How does a binder grip a surface that is both oily and acidic? That was the problem posed by this site on a SIR2-like domain-containing protein from Bacillaceae, where hydrophobic side chains on helices lay beside carboxylates on loops and strands. Covering the former sheds water favorably, while burying the latter is costly unless they find partners.

The target sequence was: MSNIEKIDRLIQSLIEEVPTLDTGFAIIDKYVKSIDESVDLGHFRNQLADSYKPFEDWLNRLLEKEKVPKAILAFNIGLFESEDYIQLYITGSTEWEINDDHWAANNDYFPEGRYPDISLYSELYNLLNENFYLGLFLTISSTITYTNTYLLEHSSRFSKGVIFATGFDDGDLYNFAKKTEETITVPT

We started from this nanobody: EVQLVESGGGLVQPGGSLRLSCAASGVTGDITRVGWFRQAPGKGREFVATHYDTDTTNRTNYADSVKGRFTISRDNAGNSVYLQMNSLRAEDTAVYYCLFRIKPPGVSLPGDNYWGQGTQVTVSS

In silico complex, binder last:
């Protein structure tokens, strides 16, 4: 099993644990240590904790200023690697299919404010260049952790049944959350 | 087993041109990114050019130091990537490495990085 296949399986396992800011670091650290016990995530822990408030503030302002159309069925909390950083963004689609990622190219919700400036992702870009597989894992898992936390804290902002996915543009998507009336579940 | 074979390096005068080639064999999966990096003596490896080619992304990026002089391209019929280097300067002297990012079937991450062995480019009068 290649390194990328191992990381992919760890992300799928992490998704099932529904990590949030309260639990996410311990879950992430467990999986990283399962590959390399010597990795020290102390600096990452602090950055993960510190950058949630900017993430939350971004979404609060965005969703108030640029209302989500009622027909949106799925959000792509997307990532792309630029020459100088990892760029987080959000789009939404009126279509969704669990085994077809083409819906993420729909721009049915395409807000002007879709590109936040969140310092964690600059640090993750630096890590991606130093340890590619660790950088991939921490970027995806941080995005899932933040989005799950936001969904649980601000559930009234989203319609029941809406799907959340993340992933790098040069990969496929992880469908990691579905909004229910009271909480979130892993989409099936 | 994925293998990358680079060619086209050599000695050239300032202002000259070279074309680097990199051919991949043993590819199982999708090639999602190709690129060129270089390493000058006593320095770290630096980005030169990349091309992202997925269902949702088609982008080409160049380092500022090579914009307008270097062009990355890819052979649609084969698993080869090229770097056309024009108006070469002494500071372009380095070992050039090709990169293929190959996404295995059933994986949602961007893929594994595969590097060539390197080809020397020397720009000297």
């Amino acid at each position: 099993m290649s390194n990328i296949e191992k990381i992919d399986r760890l992300i799928q396992s992490l998704i099932e644990e529904v990590p949030t800011l309260d639990t996410g670091f311990a879950i992430i650290d467990k999986y990283v240590k399962s590959i390399d016990e010597s990795v020290d995530l102390g600096h990452f822990r602090n950055q993960l904790a510190d950058s949630y408030k900017p993430f939350e503030d971004w979404l609060n302002r965005l969703l108030e200023k640029e209302k989500v159309p009622k027909a949106i069925l799925a959000f792509n909390i997307g990532l792309f690697e630029s020459e100088d950083y990892i760029q987080l963004y959000i789009t939404g689609s009126t279509e969704w299919e669990i085994n077809d990622d083409h819906w993420a190219a729909n721009n049915d919700y395409f807000p002007e404010g879709r590109y936040p400036d969140i310092s964690l992702y600059s640090e993750l870009y630096n890590l991606l260049n130093e340890n590619f597989y660790l950088g991939l894992f921490l970027t995806i898992s941080s995005t899932i952790t933040y989005t799950n936390t936001y969904l649980l804290e601000h559930s009234s902002r989203f319609s029941k049944g809406v799907i959340f996915a993340t992933g790098f543009d040069d990969g496929d998507l992880y469908n990691f959350a579905k909004k229910t009336e009271e909480t979130i579940t892993v989409p099936t | 087993e994925v293998q990358l074979v680079e060619s086209g390096g050599g000695l050239v005068q300032p202002g000259g041109s070279l074309r680097l080639s990199c051919a991949a064999s043993g590819v199982t999966g999708d090639i999602t990114r190709v690129g060129w990096f270089r390493q000058a003596p006593g320095k770290g490896r630096e980005f030169v050019a990349t091309h992202y080619d997925t269902d949702t992304t088609n982008r080409t990026n160049y380092a500022d130091s090579v914009k307008g002089r270097f062009t990355i391209s890819r052979d649609n019929a084969g698993n080869s990537v090229y770097l056309q280097m024009n108006s070469l300067r002494a500071e372009d002297t380095a070992v050039y490495y090709c990169l293929f990012r190959i996404k295995p079937p059933g994986v949602s991450l961007p893929g594994d990085n595969y590097w060539g062995q390197g080809t020397q480019v020397t720009v000297s009068s």

Residues are numbered sequentially along each chain, without an antibody numbering scheme. Every structure and every change in binding here was computed, and none was measured.

In the starting model, the binder's Arg33, Arg101 and Lys103 formed salt bridges with the target's Glu81, Asp170 and Asp172. Further along CDR3, Val107 through Pro110 lay against the target's first helix and nearby hydrophobic residues. A script chose the swaps, making each mutant from the best design so far, which I'll call the parent sequence.

Following V107W+L109V, the binder was predicted to hold the target far less tightly. In CDR3, Val107 had rested on the target's Ile4, Glu5 and Asp8, and Leu109 on Ile4, Ile7, Asp8, Ile11 and Tyr174. The mutant had no reliable pose. A bulky indole may have crowded the helix, or the shorter valine may have left a gap.

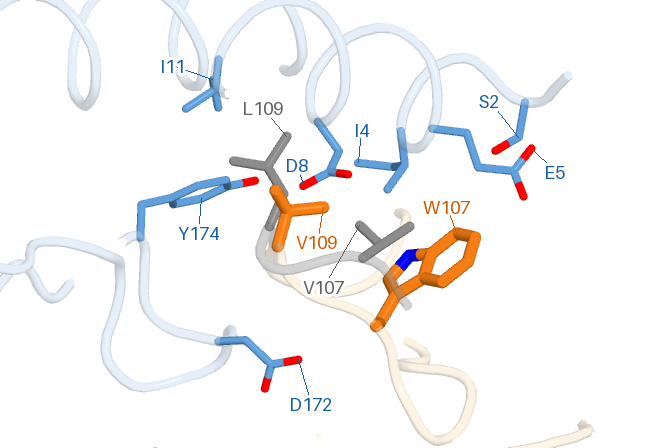
V107W+L109V near the target's Ile4, Glu5, Asp8, Ile11 and Tyr174, with old side chains gray, new ones orange and target residues blue. These views use one predicted model apiece and draw its polar contacts as dashes; the text goes by what most predictions agree on, which may be fewer bonds.

Applied to the same parent sequence, D55S+G111D was predicted to be highly detrimental. Asp55 in CDR2 had only grazed the target's His102, and Gly111 in CDR3 its Ile4 and Phe132. No convincing complex emerged. Perhaps a carboxylate was unwelcome beside those hydrophobic groups, though either swap could have been responsible.

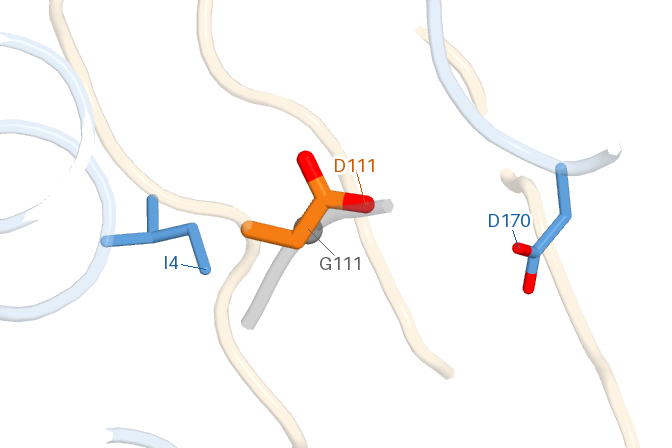
G111D, laid onto the earlier pose, with the target's Ile4 and Asp170.

In our computational screen, R33Q weakened predicted binding. Arg33 in CDR1 had made a salt bridge with the target's Glu81, whereas glutamine found no lasting contact. Being shorter and neutral, it presumably could not replace that charge pairing.

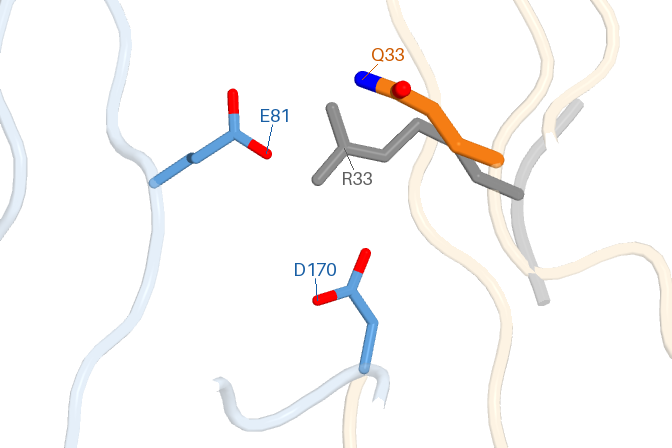
R33Q with the target's Glu81 and Asp170.

With G111R, modelled binding deteriorated sharply. The glycine's light touch on the target's Ile4 and Phe132 gave way to a complex that could not be placed with confidence. Mutants with either charge here had now fared badly, suggesting that CDR3 needed glycine's small size or backbone freedom.

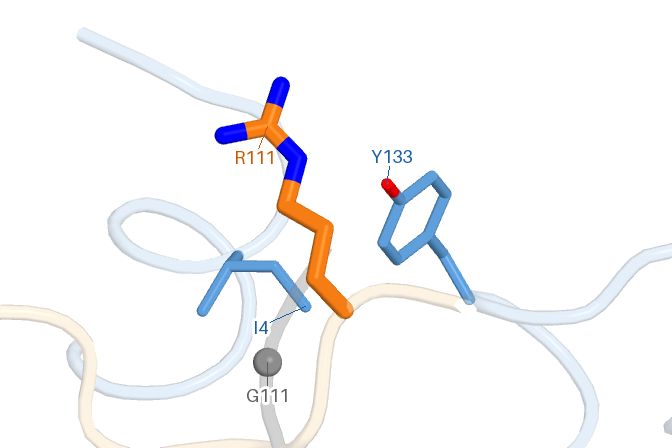
G111R with the target's Ile4 and Tyr133.

The predicted interface for S108Y+P110L was likely worse than that of the parent sequence. Ser108 had hydrogen-bonded through its backbone to the target's Asp8 and Asp172, while Pro110 sat against Leu136, Phe168 and Asp170. In a shifted pose, Tyr108 bonded to Glu5 instead, and Leu110 moved onto Ile4, Ile7, Asp8 and Tyr174. The binder's Pro104 and Val107 also left Ile4. The new contacts apparently did not repay the loss of the loop's original seating.

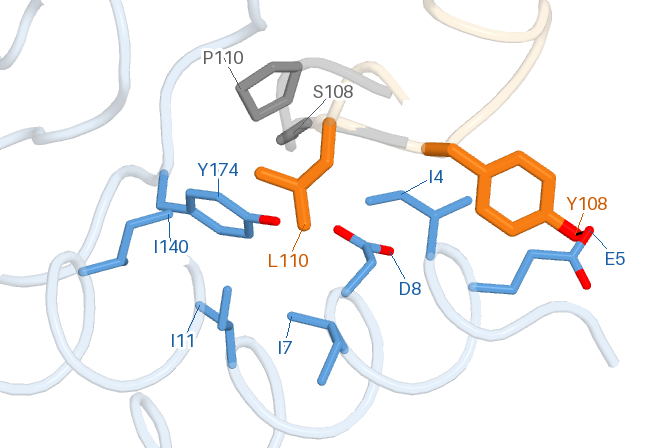
S108Y+P110L with the target's Ile4, Glu5, Ile7, Asp8 and Tyr174.

Following D53G+P110M, the complex was predicted to be more stable, and this mutant became the parent sequence. Met110 kept the proline's contacts and also reached the target's Phe132, as might suit a flexible, nonpolar chain among aromatic rings. Position 53 in CDR2 had no steady contact before or after, but removing an aspartate could have eased repulsion or loosened the loop, so the credit could not be divided. Elsewhere, the binder's Arg33 and Leu109 gained hydrogen bonds to Glu81 and Tyr174, while Tyr52 and Thr54 left Asp170.

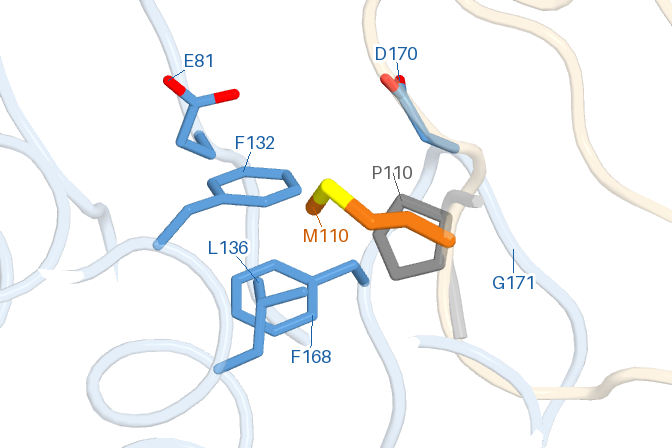
P110M with the target's Phe132, Leu136, Phe168 and Asp170.

After K103N+S108Y, the binder was expected to bind much less tightly. Lys103 had lain against the target's Gly171 and paired with Asp172, which Ser108 also held, backbone to backbone. No dependable pose remained. Removing the charge while adding a large ring may have disturbed both holds on that aspartate.

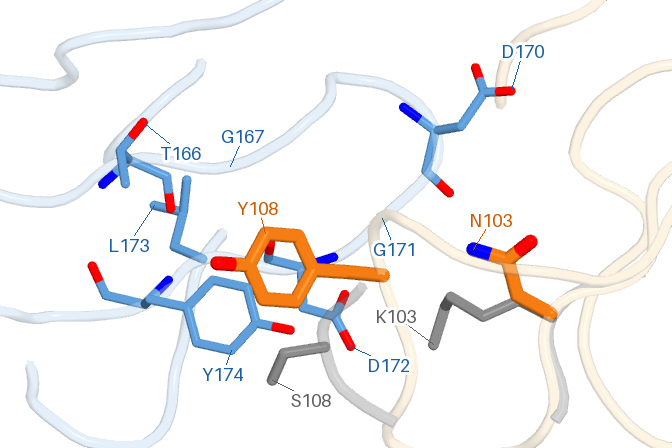
K103N+S108Y, laid onto the earlier pose, with the target's Gly171, Asp172 and Tyr174.

Applied to this binder, R33S was predicted to be very damaging. By now Arg33 bridged the target's Glu81, Glu83 and Asp170 and bonded to the Glu81 backbone. Serine made no persistent contact, the pose moved, and the binder's Thr50, Tyr52 and Asn61 all lost hydrogen bonds to Glu83. The arginine seemed to anchor a whole polar network.

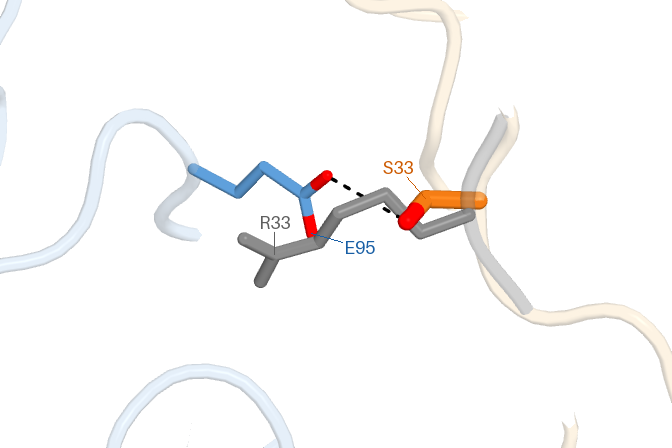
R33S, with the old binder laid onto the new pose, and the target's Glu95.

Our calculations had P104A+L109M weakening binding severely. Pro104 had touched the target's Ile4, and Leu109 had nestled among Ile7, Ile11, Leu136, Phe168 and Tyr174. The mutant could not be positioned reliably. Alanine may have relaxed a useful bend in CDR3, or unbranched methionine may have fitted the hydrophobic patch poorly.

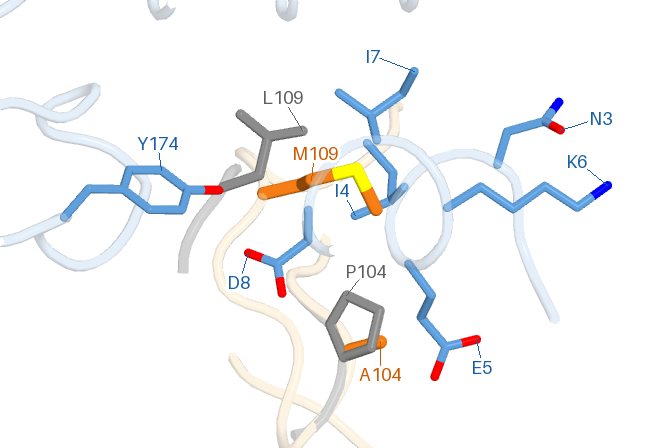
P104A+L109M, laid onto the earlier pose, with the target's Ile4, Ile7, Asp8 and Tyr174.

With P104W+S108F, computed binding fell far below that of the parent sequence. Two large aromatics replaced the proline on the target's Ile4 and the serine against Asp172 and Tyr174, leaving no trustworthy pose. Rigid bulk may have kept the loop from lying close enough to form its backbone hydrogen bonds.

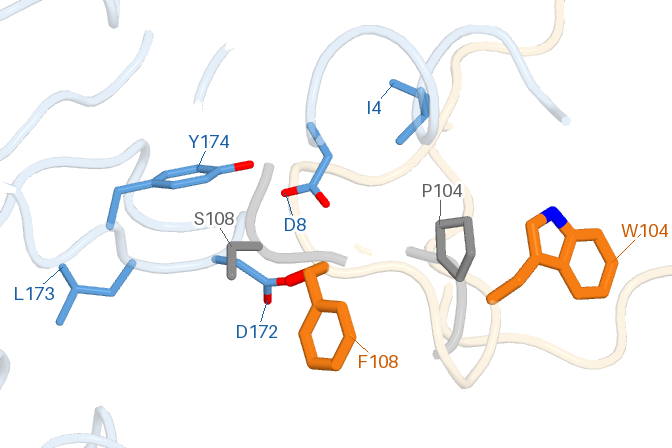
P104W+S108F with the target's Ile4, Asp8, Asp172 and Tyr174.

The modelled interface for T32F+P104L was likely much poorer than the parent's. Thr32 in CDR1 had only brushed the target's Asp170, and Pro104 was again taken off Ile4. The binding mode became uncertain. A phenyl ring offers a carboxylate no good partner, but losing the proline was an equally plausible cause.

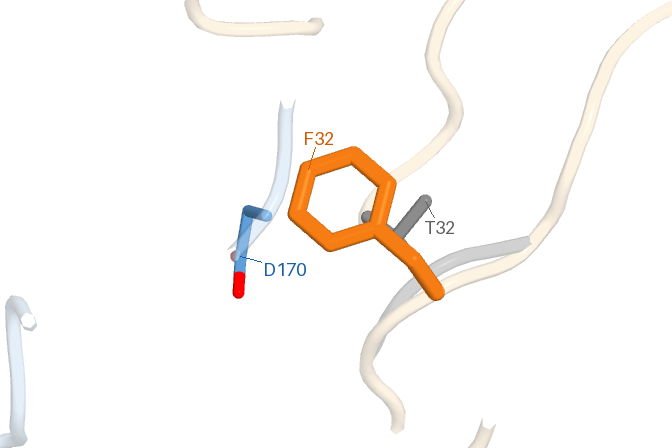
T32F, laid onto the earlier pose, with the target's Asp170.

Following R33Y+S108A, the predicted complex was far less stable, with no well-defined pose. Tyrosine lacked the charge that Arg33 had offered three target carboxylates, which fitted the earlier results at that position. Alanine could in principle have kept Ser108's backbone bonds to Asp8 and Asp172, but its own effect remained unknown.

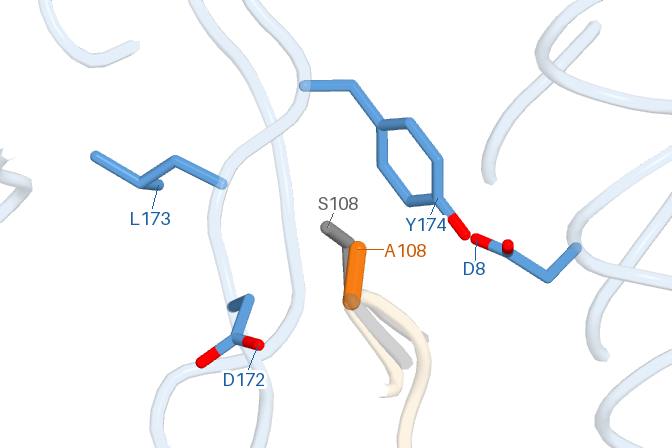
S108A with the target's Asp8, Asp172, Leu173 and Tyr174.

Carrying P104F+D112S, the binder was predicted to grip much more weakly. Pro104 and Asp112 in CDR3 had both touched the target's Ile4, and Asp112 had hydrogen-bonded to Tyr133. No credible arrangement replaced them. Serine may have been too short for that bond, although every mutant lacking Pro104 had fared badly, whatever its second swap.

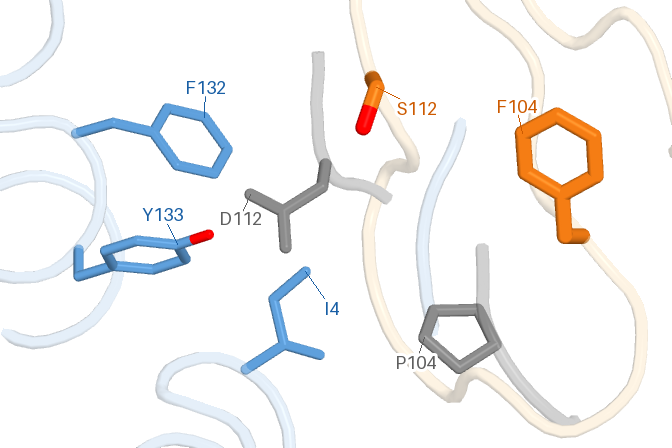
P104F+D112S with the target's Ile4, Phe132 and Tyr133.

On its own, Y52H was predicted to be beneficial, and it joined the parent sequence. Tyr52 in CDR2 had leaned on the target's Phe80 and hydrogen-bonded to Glu83. Histidine kept the bond but lost the packing, so the contacts did not explain the gain. Possibly a smaller polar ring sat more comfortably among the acids.

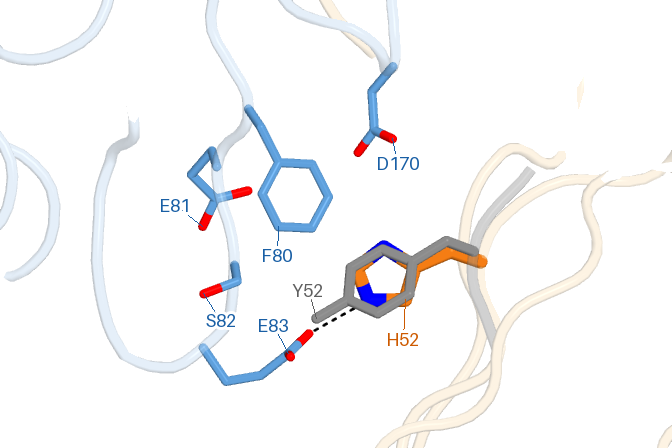
Y52H with the target's Phe80, Glu81, Glu83 and Asp170.

In the screen, S108K+L109V was predicted to strengthen binding, and both swaps were kept. Lys108 preserved the serine's backbone bonds and added a hydrogen bond to the backbone of the target's Leu173. Its charge may also have suited the acidic surroundings, though no salt bridge appeared. Val109 gave up Phe168 but kept Ile7, Ile11 and Leu136 and now also packed against Ile4, Asp8 and Tyr174. The binder's His52 gained contact with Phe80, while Met110 lost Phe132. Neither swap was tested alone, but valine's acceptance here cast suspicion on the tryptophan in V107W+L109V, albeit in a different background.

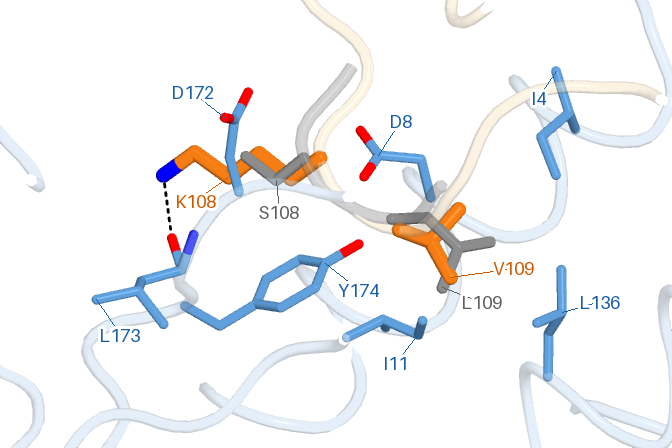
S108K+L109V with the target's Ile4, Asp8, Ile11, Leu136, Asp172, Leu173 and Tyr174.

The best design overall therefore carried Y52H+D53G+S108K+L109V+P110M. It had a confidently modelled interface and was predicted to bind far better than the starting nanobody.

Its sequence was: EVQLVESGGGLVQPGGSLRLSCAASGVTGDITRVGWFRQAPGKGREFVATHHGTDTTNRTNYADSVKGRFTISRDNAGNSVYLQMNSLRAEDTAVYYCLFRIKPPGVKVMGDNYWGQGTQVTVSS

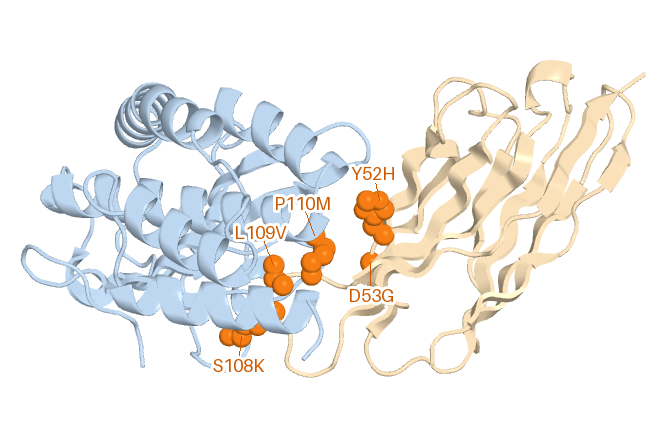
The whole final complex, with the target pale blue, the binder pale orange and side chains that differ from the start as orange spheres.

So what did this target want? The predictions favored positive charge facing its acids, most clearly the binder's Arg33 against Glu81, Glu83 and Asp170, supported by Arg101 and by Lys103 at Asp172. They favored hydrogen-bonding side chains around Glu83, with histidine preferred to tyrosine at binder position 52. In CDR3, they favored a lysine at 108 with its backbone bonds intact, a branched aliphatic residue at 109 against the target's Ile7, Ile11 and Leu136, and methionine at 110 against Leu136 and Phe168, although these choices were only tested in pairs.

The predictions argued against neutral replacements for the binder's Arg33 and against crowding its Gly111. More tentatively, since other swaps always came along, they argued for keeping Pro104 and Asp112 and avoiding large aromatics at 107 and 108.